Client: What surface does this nanobody cover on its target, a gamma-glutamylcyclotransferase family protein from Verrucomicrobiota?

The target is: MNTGKLLFVYGTLKRACSNHHYLSNQEFVGAARTTPGFCLYALDGFPGMVAMPDEREGVVGEIWSVDAAALVRLDGLEGLTEGMYRREIVPLLAPYANRGIEGYLYARSIQGRHEVGSTWNE

The starting binder is: QVQLQESGGGLEQPGGSLRLSCATSGVSFNIPNSGWYRQAPGKQRELVATFLELRGILYADFVEGRFTISRDNAKNTVYLQMNGLRPEDTAVYYCHAFLRPAGTDEYYDYWGQGTQVTVSS

Predicted structure:
């Protein structure tokens, strides 16, 4: 029985994006948006989501149900060991509010980076 | 099975250079993350430089442009060119890889045994 963990992805792991294949054999749950207070910055060919208290739009993404092995793989690929991203609960708009869904927040400096708003497109 | 073999450490003078190598065996062609950490006696192991499959190259702030990571994917080997060495760089340097062993579905972290770098004061 798959008791997968719900994960919010907003960048290169989304469907039709360059690294989506790392979600092979995992279950797409639905499109989602964070509550206000988050935005995306353009990094070196990928986005970083950061908390931004004055931001009004939130971040657009997808929810996937991932098994334990996939979560280990994704954490490694996202560089949690290296301190590039951290995985935390991300507040989402309905119908996903208050479900404890986690996502990857960028953990390094955004100095000199450009804000790209709510949606990462490739 | 998976083995990480470091080489290239040694004793240098301040301002000197060393080139570390780490060959990885027992793997498929693709090694998503590979790089270098270091540990001085009594300190926590810390990142020096790494390749990240999803994110490119990451250097620790203390590197300050003095070290360069590179790799040869045909040889499954990652290198660290260390220039401008300082006494503070004295540590055991460990190769790290995040990879899927040959014949398996799962990804694991692997560490070499380390190579000593000593920079005289």
């Amino acid at each position: 029985m798959n008791t997968g963990k719900l994960l919010f992805v907003y960048g290169t792991l989304k469907r039709a994006c360059s690294n989506h294949h790392y979600l092979s054999n995992q279950e797409f749950v639905g499109a989602a948006r964070t509550t206000p207070g988050f935005c995306l910055y353009a990094l070196d060919g990928f986005p970083g989501m950061v908390a931004m208290p004055d931001e009004r739009e939130g971040v657009v993404g997808e929810i996937w149900s991932v098994d334990a092995a996939a979560l280990v793989r994704l954490d490694g690929l996202e560089g949690l060991t290296e301190g590039m991203y951290r995985r935390e609960i991300v507040p989402l708009l309905a119908p996903y509010a208050n479900r404890g869904i986690e996502g990857y927040l960028y953990a390094r400096s955004i100095q000199g980076r450009h804000e790209v708003g709510s949606t990462w497109n490739e | 099975q998976v083995q990480l073999q470091e080489s290239g450490g040694g004793l240098e003078q301040p301002g000197g250079s060393l080139r570390l190598s780490c060959a990885t065996s027992g793997v498929s062609f693709n090694i998503p993350n590979s790089g270098w950490y270091r540990q001085a006696p009594g300190k926590q192991r810390e990142l020096v430089a790494t390749f990240l499959e999803l994110r490119g190259i990451l250097y620790a702030d203390f590197v300050e442009g003095r070290f360069t990571i590179s790799r040869d994917n045909a040889k499954n080997t990652v290198y660290l060119q260390m220039n401008g060495l300082r006494p503070e760089d004295t540590a055991v340097y460990y190769c790290h890889a995040f990879l899927r062993p040959a014949g398996t579905d799962e990804y694991y972290d692997y560490w070499g045994q380390g190579t000593q770098v000593t920079v005289s004061s």

Consultant: With each chain numbered sequentially, it covers a helical stretch of the target from A69 to E78, the following loop with E82 and M84, and nearby N19, Y22, F46, Y85 and R108. The binder's CDR2 lies across much of this patch, while CDR1 and CDR3 meet the helix. Plausible as they may be, all the structures and binding effects here are computed, not measured.

Client: With the starting binder as our template, is L52→S + F98→V likely to make it stickier?

Consultant: No, likely far less sticky. In the template, CDR2's L52 rests on target E82 and M84, and CDR3's F98 on target R73 and G76. With both shortened, no reliable pose emerges. Lost nonpolar bulk is a plausible cause, but neither mutation can be singled out.

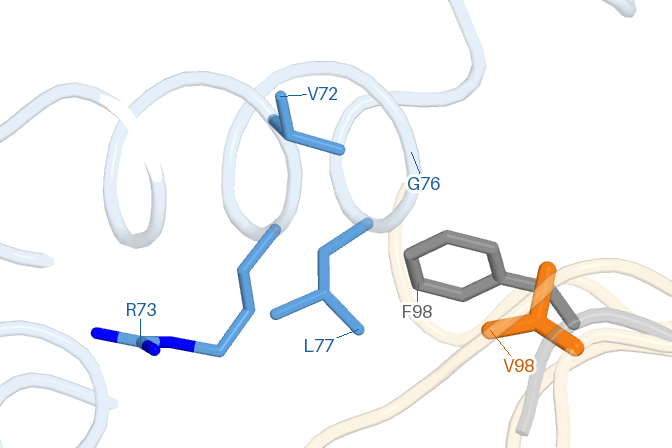
F98→V, laid onto the template's pose near target V72, R73, G76 and L77, with the old side chain gray, the new one orange and target residues blue. Dashes in these pictures mark polar contacts in a single prediction; the discussion ignores those that don't recur across predictions.

Client: Compared with the template, does the R55→K version have improved binding?

Consultant: Yes, predicted binding improves, so this becomes the template. Lysine keeps this CDR2 position's salt bridge to target E78 and its packing on F46, M84 and Y85, and also packs against E78. Its slimmer tip may fit better. Elsewhere, binder Y37 and Y59 gain hydrogen bonds to target T81 and R108, and binder T50 meets E82, though binder P32 leaves L77.

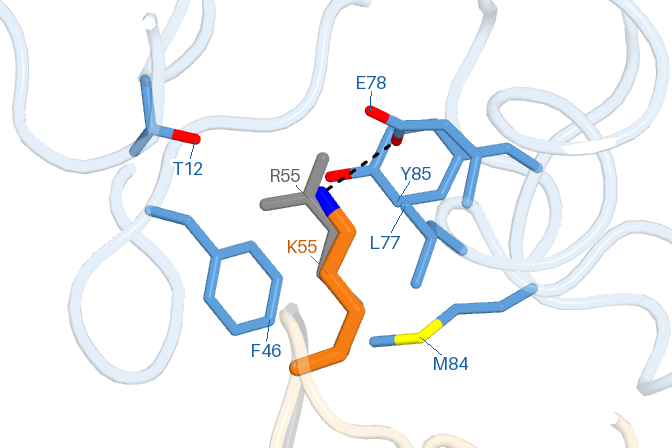
R55→K with target F46, E78, M84 and Y85.

Client: Suppose L52→K were present. Would this become a poorer binder?

Consultant: Yes, a far poorer one is predicted. Leucine packs against target E82, and lysine might seem a natural partner for that acid, yet the complex has no dependable pose. The site may be too enclosed to accommodate a charge.

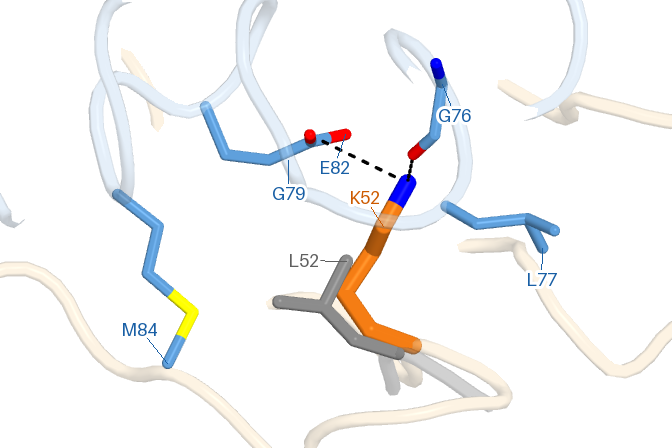
L52→K with target G79, E82 and M84.

Client: If F98→D were made, would binding suffer?

Consultant: Yes, predicted binding suffers badly. The ring lying on target R73 and G76 gives way to a short acid, and no convincing pose remains. Glycine leaves the helix surface open, and a broad nonpolar side chain probably covers it better.

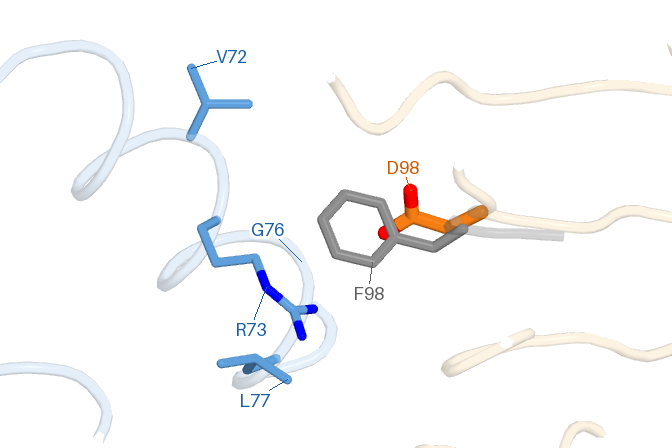
F98→D with target V72, R73, G76 and L77.

Client: I only have budget for variants that improve binding. Does K55→R + D109→E qualify?

Consultant: It doesn't; predicted binding goes down. CDR3's D109 only grazes target T81, whereas the longer glutamate hydrogen-bonds to it. Arginine keeps the salt bridge to target E78 but loses the packing there. That agrees with the earlier preference for lysine, though this round cannot separate the two effects.

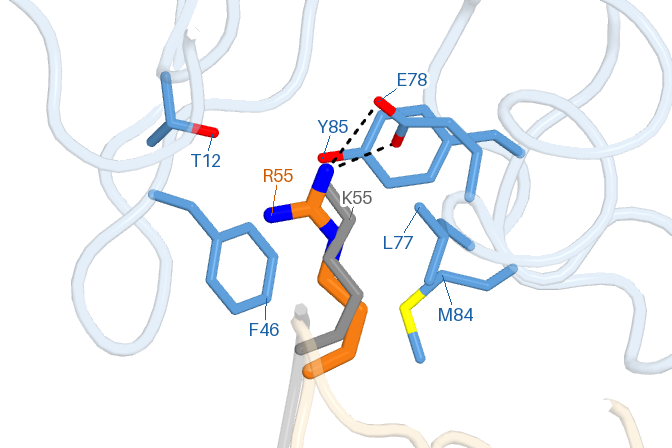
K55→R with target F46, E78, M84 and Y85.

Client: Is L52→F likely to make the binder stickier?

Consultant: No, likely much less sticky. Phenylalanine adds target G79 and M84 to leucine's contact with E82, but binder Y37 and Y59 lose their hydrogen bonds to target T81 and R108. The rigid ring may push neighboring parts of the interface out of alignment, so touching more need not mean fitting better.

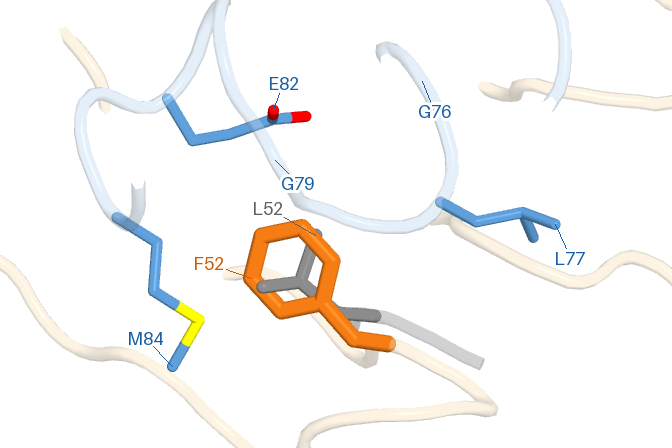
L52→F with target G79, E82 and M84.

Client: Does S28→I + E106→M improve on the template?

Consultant: Yes, predicted binding improves, and both mutations carry forward. CDR1's position 28 has no lasting target contact either way. In CDR3, glutamate hardly reaches target A69, while methionine packs against it, a sensible match for a methyl group. Binder P32 also regains target L77, while binder D61 loses a salt bridge to R108. The contacts point toward methionine, but its contribution isn't isolated.

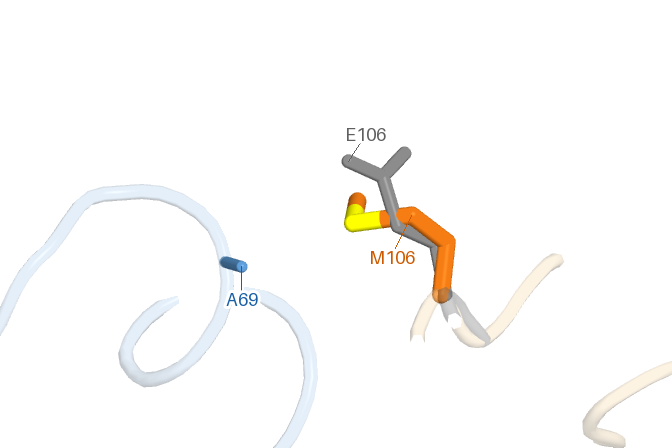
E106→M with target A69.

Client: Suppose T50→Y + D109→A were present. Would that make a poorer binder?

Consultant: Yes, a much poorer one in the predictions, with no trustworthy pose. CDR2's small T50 sits against target E82, where tyrosine may lack room. Alanine replaces an aspartate that only skims target T81. Crowding is my guess, but either mutation could contribute.

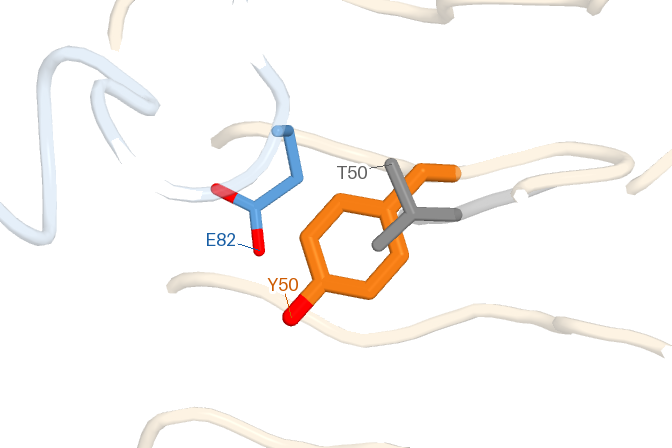
T50→Y with target E82.

Client: If K55→I + M106→I were made, would binding suffer?

Consultant: Yes, it is expected to suffer severely, and the binder settles into another pose. Position 55 loses its salt bridge to target E78 and its packing on F46, M84 and Y85, merely brushing G76 and E82. Position 106 leaves target A69. Isoleucine lacks lysine's charge and the reach of either original, so both losses may matter.

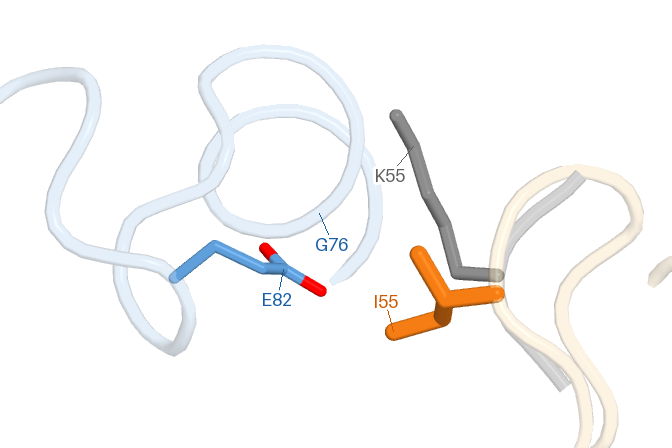
K55→I with target G76 and E82, the old binder laid onto the new pose.

Client: On my improvements-only budget, does L58→W + F98→I qualify?

Consultant: It doesn't; predicted binding drops steeply, and no credible pose is found. CDR2's L58 lies on target M84 and R108, where tryptophan could be too large. Isoleucine removes the flat ring from target R73 and G76. I can't divide the damage between them.

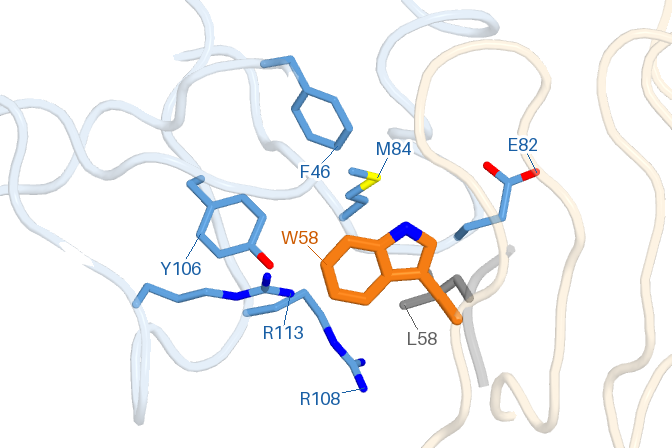
L58→W with target F46, E82, M84 and R108.

Client: Is L54→G likely to make the binder stickier?

Consultant: No, likely less sticky. This CDR2 leucine nestles among target N19, Y22 and L77. Glycine keeps none of those contacts, and the pose changes. Removing the side chain probably costs a nonpolar anchor and may loosen the loop too.

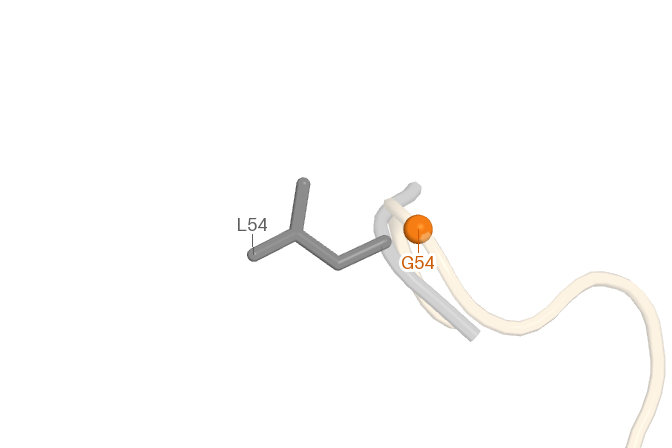
L54→G, the old binder laid onto the new pose, with no target residue close enough to draw.

Client: Against the current template, does F98→D improve binding?

Consultant: No, predicted binding again declines sharply. This time there is a pose to inspect: aspartate scarcely touches target G76 and gives up the ring's packing on R73. Binder E53 gains a salt bridge to R73 and binder Y107 a hydrogen bond, but these apparently cannot replace the nonpolar cover.

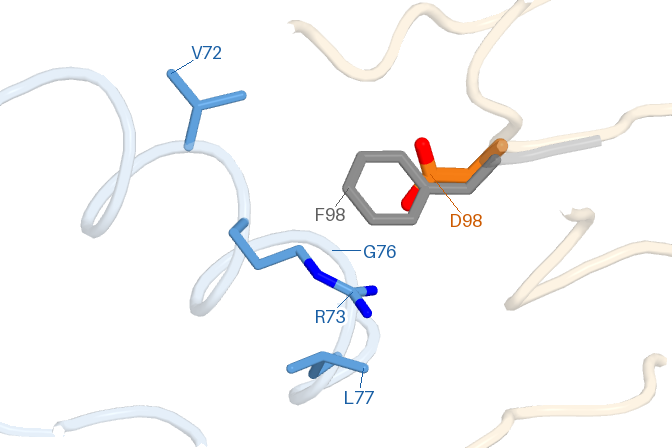
F98→D with target V72, R73, G76 and L77.

Client: Suppose P32→K were present. Would the binder be poorer?

Consultant: Yes, far poorer by prediction. Both side chains pack on target L77, and binder W111 even gains contact with T81, so the contacts don't explain it. Proline may hold CDR1 in shape, or a charge may be unwelcome beside the target's leucine.

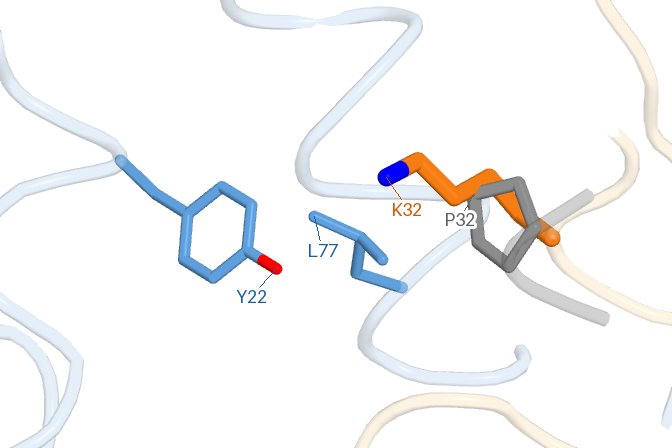
P32→K with target Y22 and L77.

Client: Would binding suffer with L54→N?

Consultant: Yes, predicted binding suffers greatly. Asparagine is close to leucine in size, yet it loses target N19, Y22 and L77, and the binder shifts pose. Taken with the glycine result, this suggests that the site needs nonpolar character as well as volume.

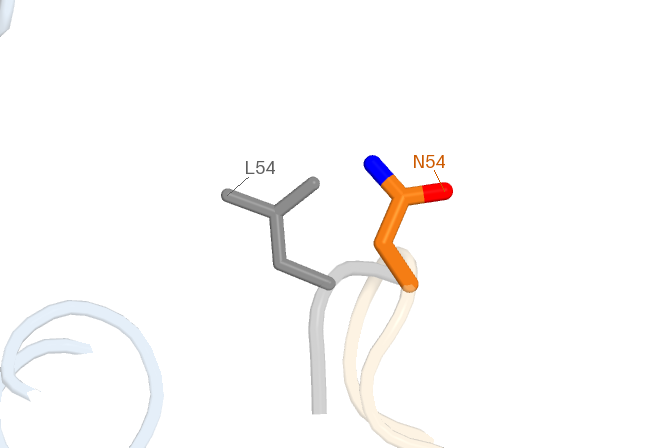
L54→N, the old binder laid onto the new pose, with no target residue near enough to draw.

Client: Does L58→S earn a place in my budget?

Consultant: It doesn't; predicted binding is about flat, so the template stays. Serine only brushes target M84 and R108, where leucine packs, and binder P32 slips off L77. Leucine's packing here seems to contribute little.

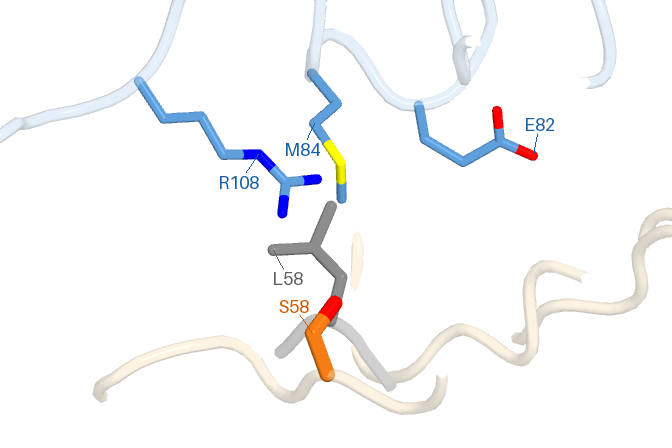
L58→S with target E82, M84 and R108.

Client: Is T50→H likely to make the binder stickier?

Consultant: No, likely far less sticky. Histidine still packs on target E82, and binder Y37 and L58 gain contacts there. However, binder N33 loses its hydrogen bond to the backbone of target G76, and binder P32 leaves L77. The larger ring may tilt CDR1 off the helix, which would fit the suspected crowding with tyrosine.

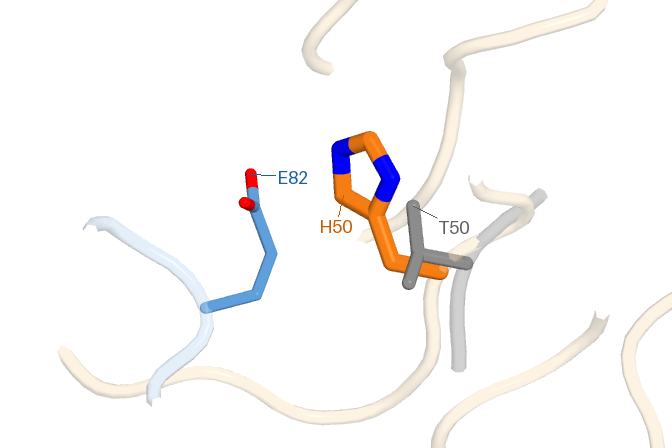
T50→H with target E82.

Client: Compared with the template, does Y107→D + D109→Q bind better?

Consultant: No, predicted binding declines steeply. CDR3's Y107 packs on target R73; aspartate keeps contact and adds a salt bridge. Glutamine turns a glancing touch on target T81 into packing and a hydrogen bond. Yet binder R100 now sits near the like-charged R73, and binder P32 leaves L77. Repulsion or the missing aromatic ring could outweigh the gains, but the cause is unresolved.

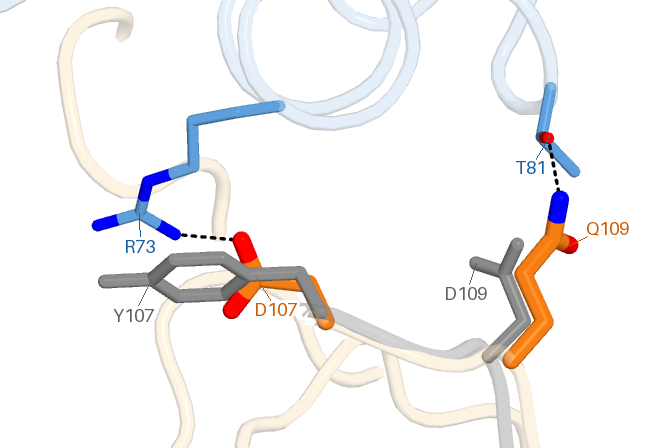
Y107→D + D109→Q with target R73 and T81.

Client: Suppose L52→M were present. Would this be a poorer binder?

Consultant: No, a better one is predicted, and it becomes the template. Methionine keeps leucine's contact with target E82 and reaches M84. Binder N33 gains a hydrogen bond to E82, though binder P32 leaves L77. Flexible and uncharged, methionine probably fills the space without phenylalanine's rigidity or lysine's charge.

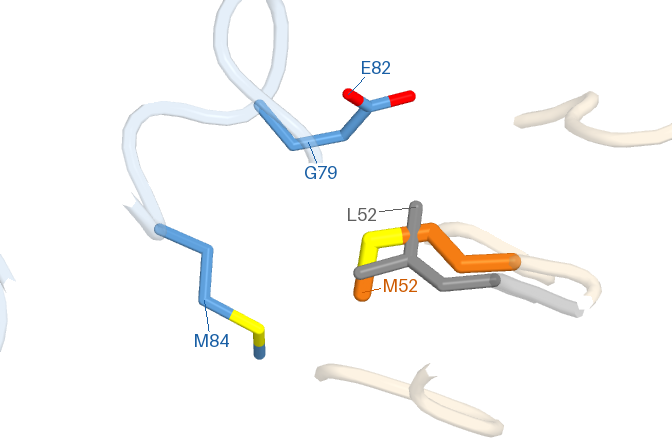
L52→M with target G79, E82 and M84.

Client: Which design is best overall?

Consultant: That one, carrying S28→I + L52→M + R55→K + E106→M. It is predicted to bind far better than the starting binder, with a confidently modelled interface.

Its sequence is: QVQLQESGGGLEQPGGSLRLSCATSGVIFNIPNSGWYRQAPGKQRELVATFMELKGILYADFVEGRFTISRDNAKNTVYLQMNGLRPEDTAVYYCHAFLRPAGTDMYYDYWGQGTQVTVSS

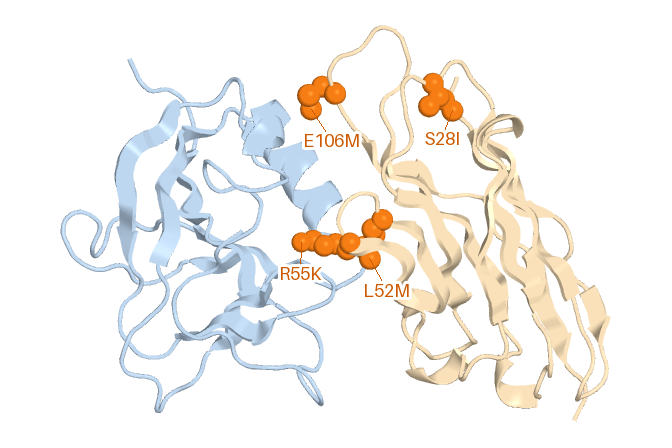
The whole final complex, with the target pale blue, the binder pale orange and side chains that differ from the start as orange spheres.

Client: So what does this target want from a binder?

Consultant: The predictions favor a closely fitted CDR2: small threonine at 50 against target E82, flexible methionine at 52 on E82 and M84, and leucine at 54 among N19, Y22 and L77. At 55 they favor lysine, whose chain packs among target F46, M84 and Y85 while its charge pairs with E78. Position 58 tolerates serine.

Along the target helix, they favor phenylalanine at binder 98 over V72, R73 and G76, and proline at 32, even though its contact comes and goes. Methionine at 106 on target A69 and V72, and tyrosine at 107 on R73, also look suitable, though both rest on paired mutations. Binder N33, Y37 and E53 supply supporting hydrogen bonds.

The predictions argue against rings at binder 50 or 52, lysine at 32 or 52, glycine or asparagine at 54, and aspartate at 98. Above all, they disfavor trading well-fitted packing for extra polar contacts, since several variants gain hydrogen bonds or salt bridges and are still expected to bind worse.